# Designing a minibinder against an EthD family reductase

The target is an EthD family reductase from Actinomycetota, and the sequence used here may be a single domain of it.

Target sequence: MSKEPQTFAKWVVIWNLPPDTDVEAWEEWYWGHHVPLAIKMPGQVKYTVSKVEHVMYGAGYYRIAEQFFPDMDTLLASINSPEGKAVADDAGEFVVDLQLLASVETDVALDN

The binder is a helical miniprotein of 80 residues.

Starting design: SPLPLILLSFAVMEVAPKDKDDAAEAERLLRKLQPGPTAEAIEEVRALVEKLARKSGDDAAVANLKEEFRKYVEAVERAQ

This is the structural model for those sequences.
């Protein structure tokens, strides 16, 4: 019998900084204020943030945030919770080119 | 501010049927509200909200959807 790979619902948030943003100040706000709010969103089982080091092609983005949930219903309930709405509100004018994606993540086994 | 549309989109997708074609239609209608909504696009989304509210058994999600739509329309009117 074949083994089904583990899947999750993944909330993906991708953005740029507004023109003339003081990057150091923005990072202090992000880690000191925004991330603590995002941690409170219910139902997440993993939360990662990344900073884009190189744009190899295309217009590019500054950062990617990923939050993992057991299923899509849990993800949708979380972004609609008071905590999820507070996170969206907190981002406000501090980001541009915002991309918000709800996806199904499949863990693909590697041959190593 | 894109926040009212963002929150409306969250609410729509929470209530939307799991049927692939119906979910895709909801996303298409919401995309028409970007970057600047027309009266016609808003009325199409109003019809969607009413349809979802009639079909859903999740009273809390429906209440949230109606409130976020009301806030979205108010935000658009204030921007005029």
């Amino acid at each position: 019998m074949s083994k089904e790979p583990q899947t999750f619902a993944k909330w993906v948030v991708i953005w740029n900084l507004p023109p003339d943003t003081d990057v150091e100040a923005w990072e202090e706000w992000y880690w000191g204020h925004h991330v603590p709010l995002a941690i409170k969103m219910p139902g997440q089982v993993k939360y990662t943030v990344s900073k884009v080091e190189h744009v190899m092609y295309g217009a590019g983005y500054y950062r990617i945030a990923e939050q993992f949930f057991p299923d899509m219903d849990t993800l949708l309930a979380s972004i609609n919770s008071p905590e999820g709405k507070a996170v969206a509100d907190d981002a406000g004018e501090f980001v541009v080119d915002l991309q918000l994606l709800a996806s199904v993540e499949t863990d693909v086994a590697l041959d190593n | 501010s894109p926040l009212p549309l963002i929150l409306l989109s969250f609410a729509v997708m929470e209530v939307a049927p799991k049927d692939k074609d119906d979910a895709a239609e909801a996303e298409r209608l919401l995309r028409k509200l970007q970057p600047g909504p027309t009266a016609e696009a808003i009325e199409e989304v109003r019809a969607l909200v009413e349809k979802l509210a009639r079909k859903s058994g999740d009273d809390a999600a429906v209440a949230n959807l109606k409130e976020e739509f009301r806030k979205y329309v108010e935000a658009v009117e204030r921007a005029q």

The site combines a helical surface of the target, including D73, L76, I79, N80, K85, A88 and D89, with the strand residues W11 and L100 and nearby loops. The starting binder lays its first helix across this surface, while its fourth helix contributes N64 and E68.

Each trial adds mutations to the best design so far and is compared with it. All structures, and all gains, losses and ties, are computed estimates rather than measurements.

## Trial 1: M13Q and E14Y

What happens when M13Q and E14Y change neighbouring residues in the binder's first helix? Predicted binding stays about the same. Q13 only grazes the target's L76, as methionine did. Y14 keeps the glutamate's contacts with L76 and N80 and also reaches A77, to no evident benefit. The starting design stays in place.

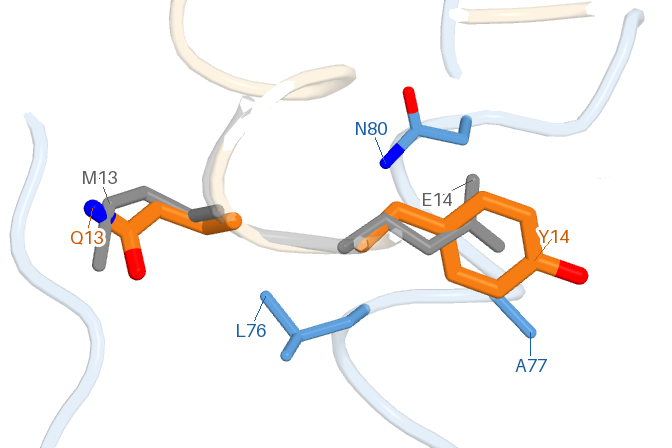
E14Y and M13Q near the target's L76, A77 and N80, with old side chains in gray, new ones in orange and target residues in blue. These views use one predicted model apiece and draw its polar contacts as dashes; a bond that most other predictions lack is treated as absent in the text.

## Trial 2: E68I

How does the binder's fourth helix respond to E68I? The modelled interaction gets much weaker. E68 formed a salt bridge with the target's K85, which uncharged isoleucine merely brushes. The binder's E14 also loses contact with L76, and its N64 no longer hydrogen-bonds to N80. The charge pair probably helps position the whole binder, and E68 stays.

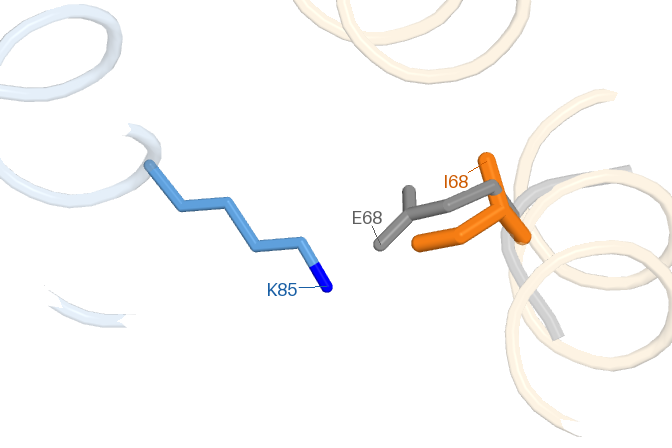
E68I beside the target's K85.

## Trial 3: I6R

What does I6R do in the first helix? It makes predicted binding stronger. I6 rested against the target's L100, whereas R6 touches both L100 and L98. Arginine has a long hydrocarbon stem beneath its charged tip, which may let it cover more of this nonpolar patch. R6 joins the best design so far.

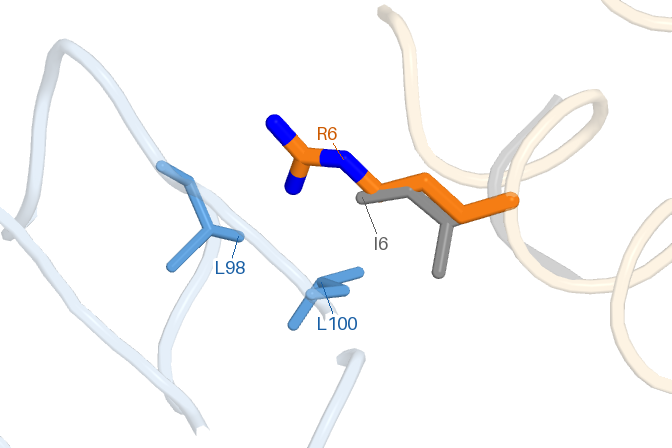
I6R with the target's L98 and L100.

## Trial 4: E14S and E68K

Where do E14S and E68K together lead? Predicted binding is far weaker, and the binder can no longer be placed reliably. E14 had lain against the target's L76 and hydrogen-bonded to N80, while E68 paired with K85. Serine has little reach, and lysine would face a like charge. Either could contribute, and both are dropped.

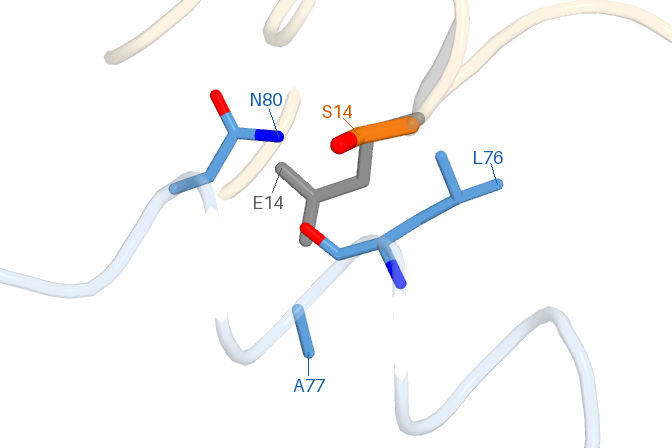
E14S near the target's L76, A77 and N80, with the variant laid onto the earlier design's pose.

## Trial 5: P2R

Does P2R, at the tip of the first helix, make a difference? The modelled interaction is essentially unchanged. Neither proline nor the much longer arginine makes lasting contact with the target here, so the binder keeps P2.

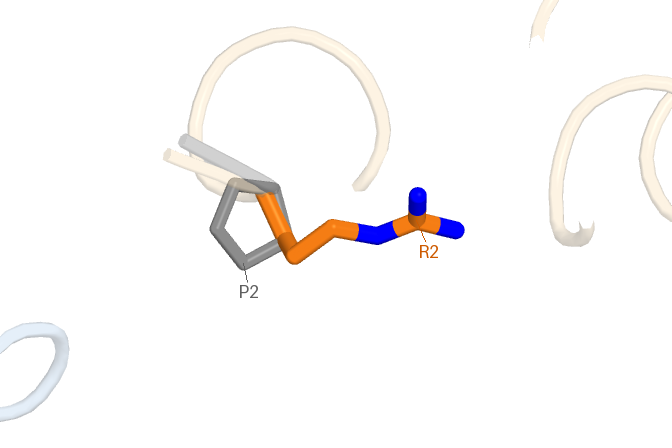
P2R, with no target residue close enough to be drawn.

## Trial 6: L7G

What follows when L7G removes a side chain from the first helix? The modelled interaction gets much weaker, leaving the binder's position uncertain. L7 lay against the target's K85, whose hydrocarbon stem suits a nonpolar neighbour. Glycine offers no such surface and also tends to loosen helices, so both effects may be at work. L7 is retained.

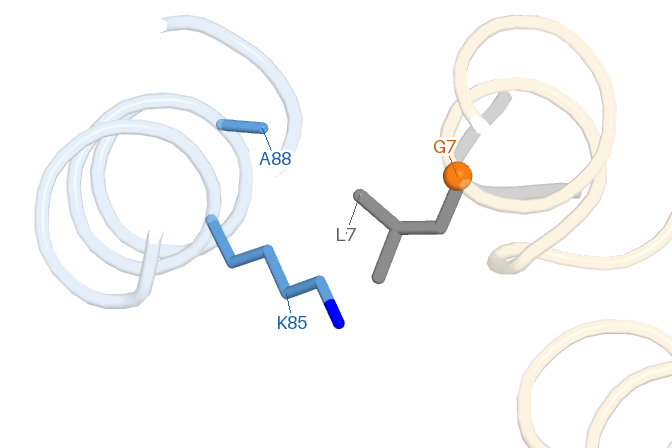
L7G near the target's K85 and A88, with the variant laid onto the earlier design's pose.

## Trial 7: P17Y

How does the design fare with P17Y, at the far end of the first helix? Predicted binding is stronger. P17 had no regular partner, but Y17 settles against the target's M72, D73 and L76 and hydrogen-bonds to the side chain and backbone of D73. A ring bearing a hydroxyl seems well suited to this mix of greasy and acidic residues. Y17 is carried forward.

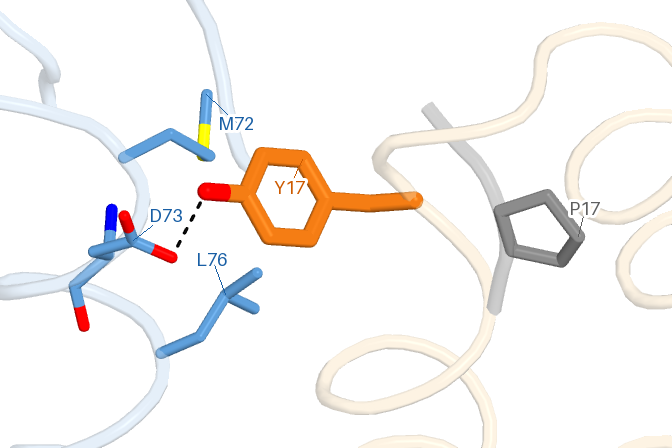
P17Y with the target's M72, D73 and L76, with the old binder laid onto the new pose.

## Trial 8: P2R and A39P

What about pairing P2R with A39P, in the binder's third helix? Predicted binding holds roughly level. Neither position engages the target consistently, before or after mutation, and neither change is kept.

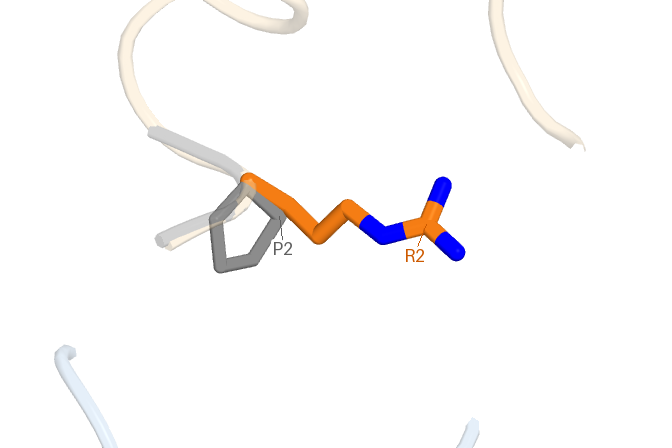
P2R, with no target residue near enough to appear.

## Trial 9: P2R

What does P2R do alone, now that the binder has Y17? The modelled interaction hardly changes. Like proline, the arginine finds no stable partner on the target, so the best design so far still differs from the start only by I6R and P17Y.

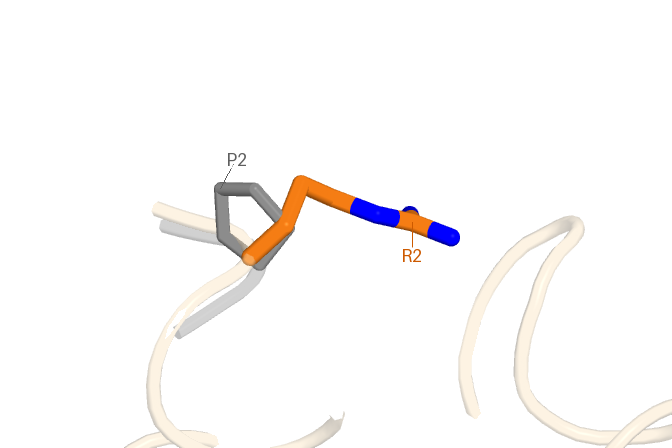
P2R, with no target residue within drawing range.

## Trial 10: R6I and A39P

What comes of reversing an earlier mutation with R6I while adding A39P? The modelled interaction gets stronger. The restored I6 touches the target's L100 but gives up L98, and P39, like alanine, has no lasting contact.

These contacts do not explain the gain, and neither mutation is tested alone in this design. Compared with trial 3, the result suggests that the value of a residue at position 6 depends on the rest of the binder. Both mutations are kept.

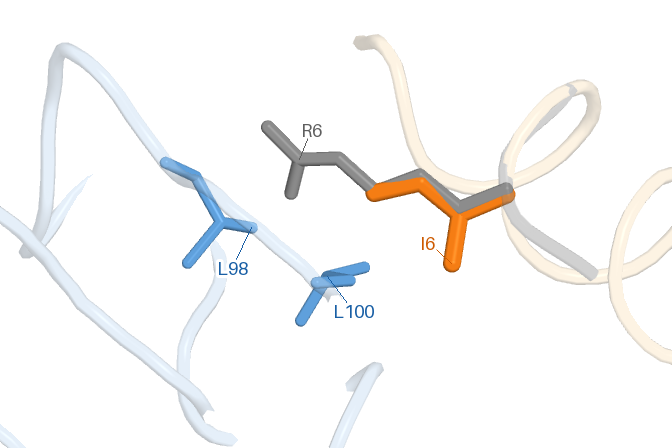
R6I with the target's L98 and L100.

## Trial 11: F10L

What is the effect of F10L, in the middle of the first helix? Predicted binding is weaker. F10 sat against the target's W11, I79 and L100, with its backbone hydrogen-bonded to N80. Leucine preserves that bond and the contacts with W11 and I79, but loses L100. It is probably too small to span this hydrophobic cluster, so F10 remains.

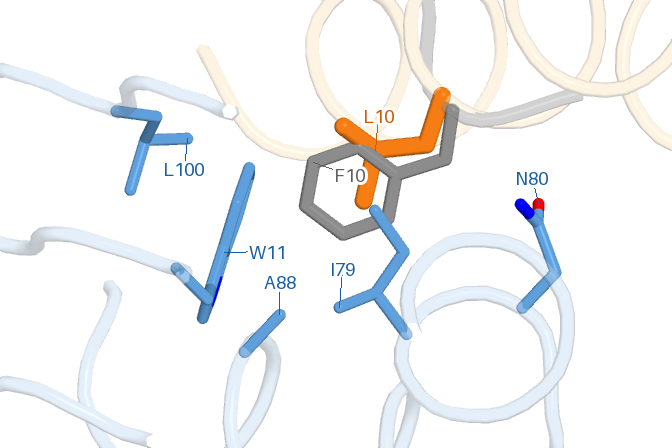
F10L among the target's W11, I79, N80, A88 and L100.

## Trial 12: F10T

And what if the mutation is F10T? Now the modelled interaction gets much weaker. Threonine keeps the backbone bond to the target's N80 and adds a side-chain hydrogen bond to it, but of the hydrophobic cluster it touches only I79. The new bond apparently cannot make up for losing W11 and L100. The binder keeps F10.

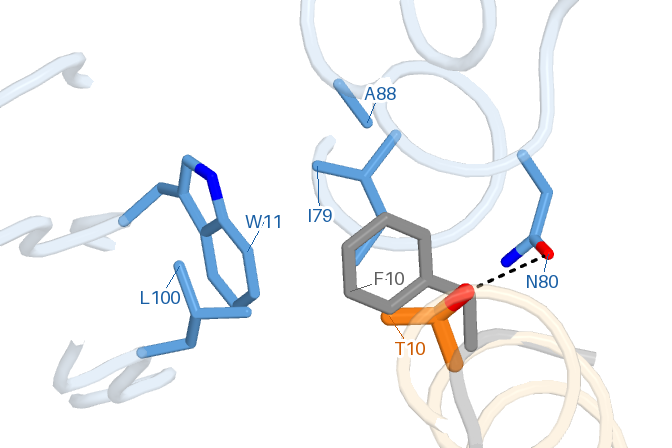
F10T among the target's W11, I79, N80, A88 and L100.

## Trial 13: F10W and E14V

How do F10W and E14V work together? They make predicted binding far weaker. W10 retains the phenylalanine's contacts and adds the target's A88, while V14 touches L76 but loses N80. The hydrogen bonds to N80 from the binder's A11 backbone and N64 also disappear. The larger ring may displace the helix, or the short, branched valine may fit poorly, but this trial cannot separate the two. Neither is adopted.

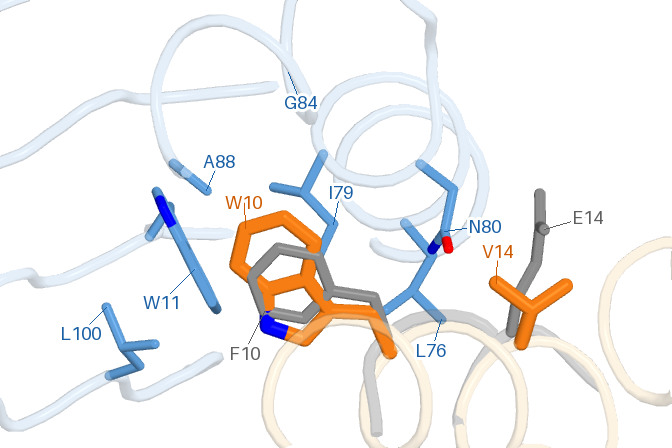
F10W and E14V with target residues including W11, L76, I79, N80, A88 and L100.

## Trial 14: L7V and K18L

What results from L7V combined with K18L, in the loop after the first helix? The modelled interaction gets a great deal weaker. V7 still touches the target's K85, but L18 loses the lysine's salt bridge with D73 and gains nothing in return. That is the visible loss, though valine is also shorter than leucine and less suited to helices. With the cause unresolved, L7 and K18 both stay.

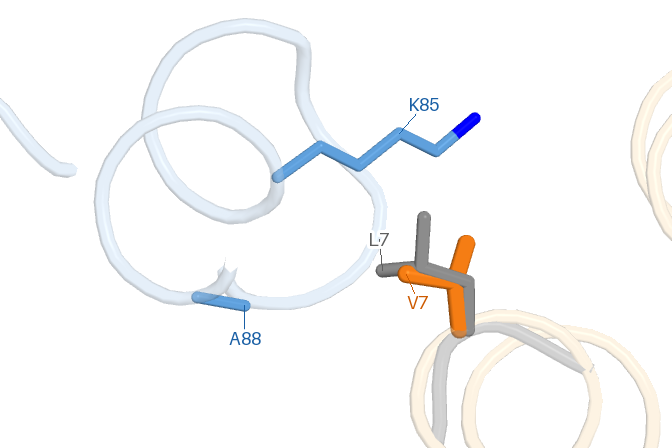
L7V near the target's K85 and A88.

## Trial 15: P2R and F10Y

What happens when P2R accompanies F10Y? Predicted binding is stronger. Y10 preserves the contacts with the target's W11, I79 and L100, along with the backbone bond to N80. R2, unlike proline, lies against V95 and L98 and hydrogen-bonds to the backbone of G92 and V95. Arginine is a good donor for exposed backbone carbonyls in a loop.

R2 made no such contacts in earlier trials, when the binder had R6, F10 and A39, so its surroundings seem to matter. F10Y is not tested alone, and the credit stays with the pair. Both enter the best design so far.

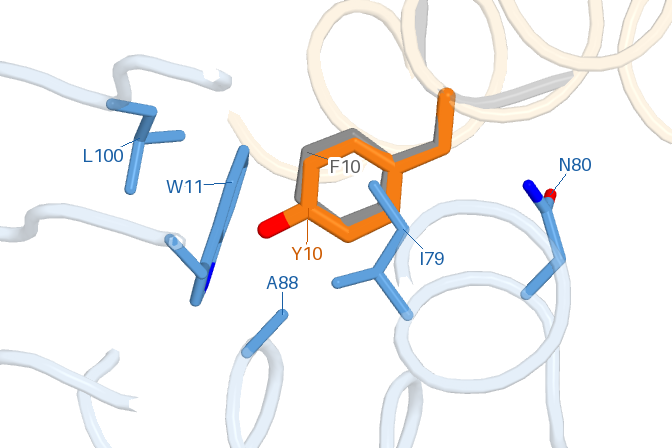
F10Y among the target's W11, I79, N80, A88 and L100.

## Trial 16: E14N and E68W

How does the interface take E14N with E68W? The modelled interaction gets much weaker. N14 still touches the target's N80, but loses both the hydrogen bond to it and the contact with L76. W68 leans against K85 without being able to form a salt bridge. The result fits the earlier losses on replacing E68, though N14 may contribute. Both glutamates remain.

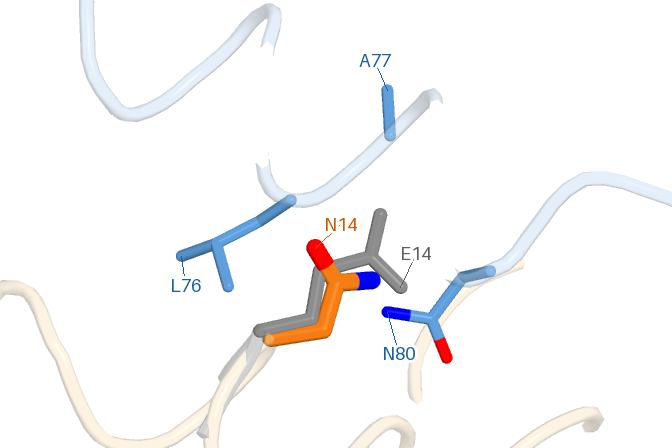
E14N near the target's L76, A77 and N80.

## Trial 17: R2D and N64M

What do R2D and N64M, the latter in the fourth helix, bring about? Predicted binding is much weaker. Short, acidic D2 loses the arginine's hold on the target's G92, V95 and L98. M64 touches N80 but lacks the asparagine's hydrogen bonds to N80 and K85. Either loss could matter, and the pair is discarded.

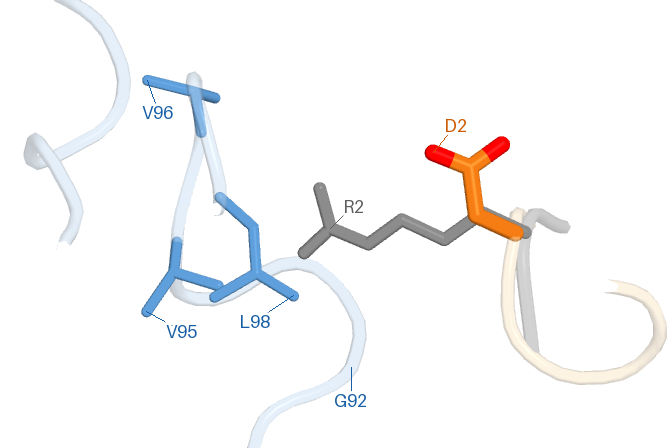
R2D near the target's G92, V95, V96 and L98.

## Trial 18: I6Y

How does I6Y affect the design? The modelled interaction gets weaker. Y6 extends from the target's L100 to L98, but the binder's R2 loses its own contact with L98 and its hydrogen bonds to the G92 and V95 backbone. A large residue at position 6 may compete with R2 for space, which would also fit R2's lack of contacts alongside R6. I6 is kept.

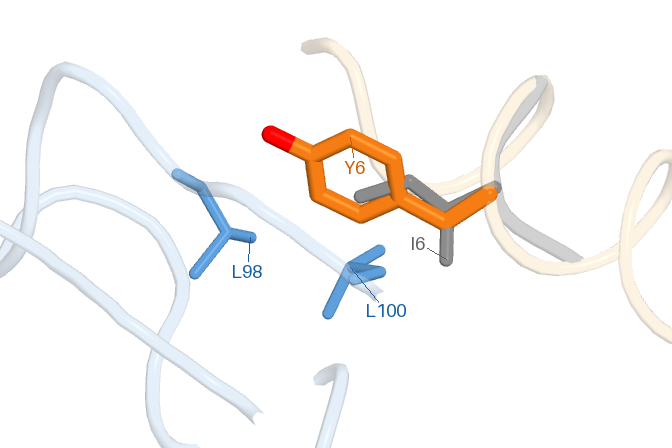
I6Y with the target's L98 and L100.

## Trial 19: E14F

What changes with E14F? Predicted binding is about the same. F14 keeps the contact with the target's L76 and gains A77, while giving up N80 and the hydrogen bond to it. The added nonpolar contact may offset the lost polar one. E14 stays.

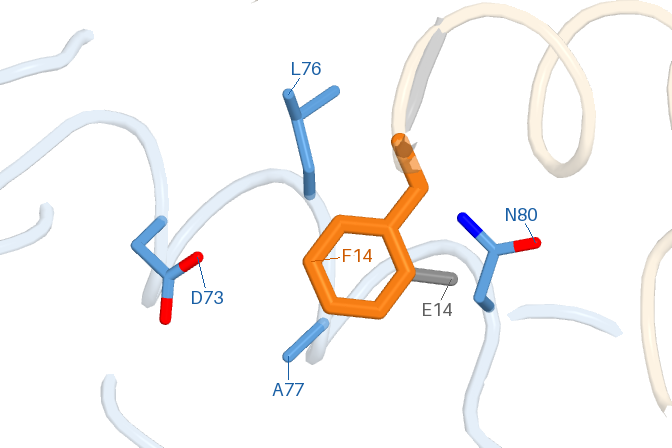
E14F near the target's D73, L76, A77 and N80.

## The final design

The best design overall comes from trial 15 and carries P2R, F10Y, P17Y and A39P, with position 6 back to isoleucine. Its predicted binding is far stronger than the starting design's, and its interface is modelled with confidence.

Final sequence: SRLPLILLSYAVMEVAYKDKDDAAEAERLLRKLQPGPTPEAIEEVRALVEKLARKSGDDAAVANLKEEFRKYVEAVERAQ

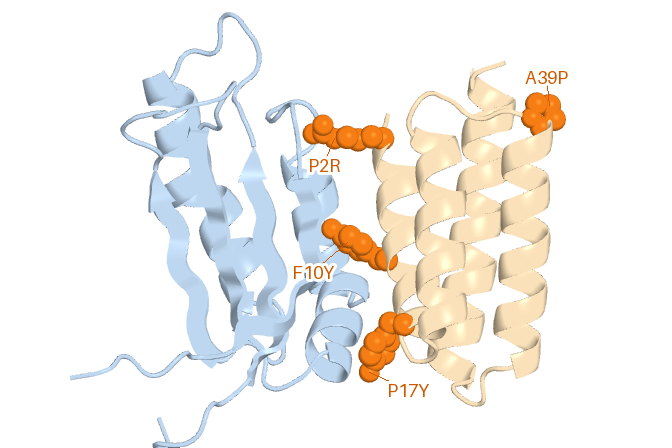
The whole final complex, with the target in pale blue, the binder in pale orange and side chains that differ from the start as orange spheres.

## What this target wants from a binder

The predictions favor a helix with phenylalanine or tyrosine at position 10, spanning the target's W11, I79 and L100. Nonpolar residues accompany it: the binder's L3 against A88 and D89, I6 against L100, and L7 against K85. At one end, tyrosine at binder position 17 covers M72 and L76 and bonds to D73. At the other, arginine at position 2 can grip the loop at G92 and V95, though it does so only in designs with I6, Y10 and P39.

The predictions also favor polar partners for the target's N80 and K85. The binder's E68 supplies a negative charge for K85, N64 hydrogen-bonds to both residues, and the backbone at positions 10 and 11 bonds to N80. Binder position 14, beside L76, accepts glutamate or an aromatic ring.

The clearest things to avoid, by these estimates, are losing the charge at binder position 68, shrinking position 10, placing glycine at position 7, and crowding R2 with tyrosine at position 6. Shorter residues at position 14, and F10W, L7V, K18L, R2D and N64M, appear only in pairs with much weaker predicted binding, so each calls for caution although its own effect is unknown.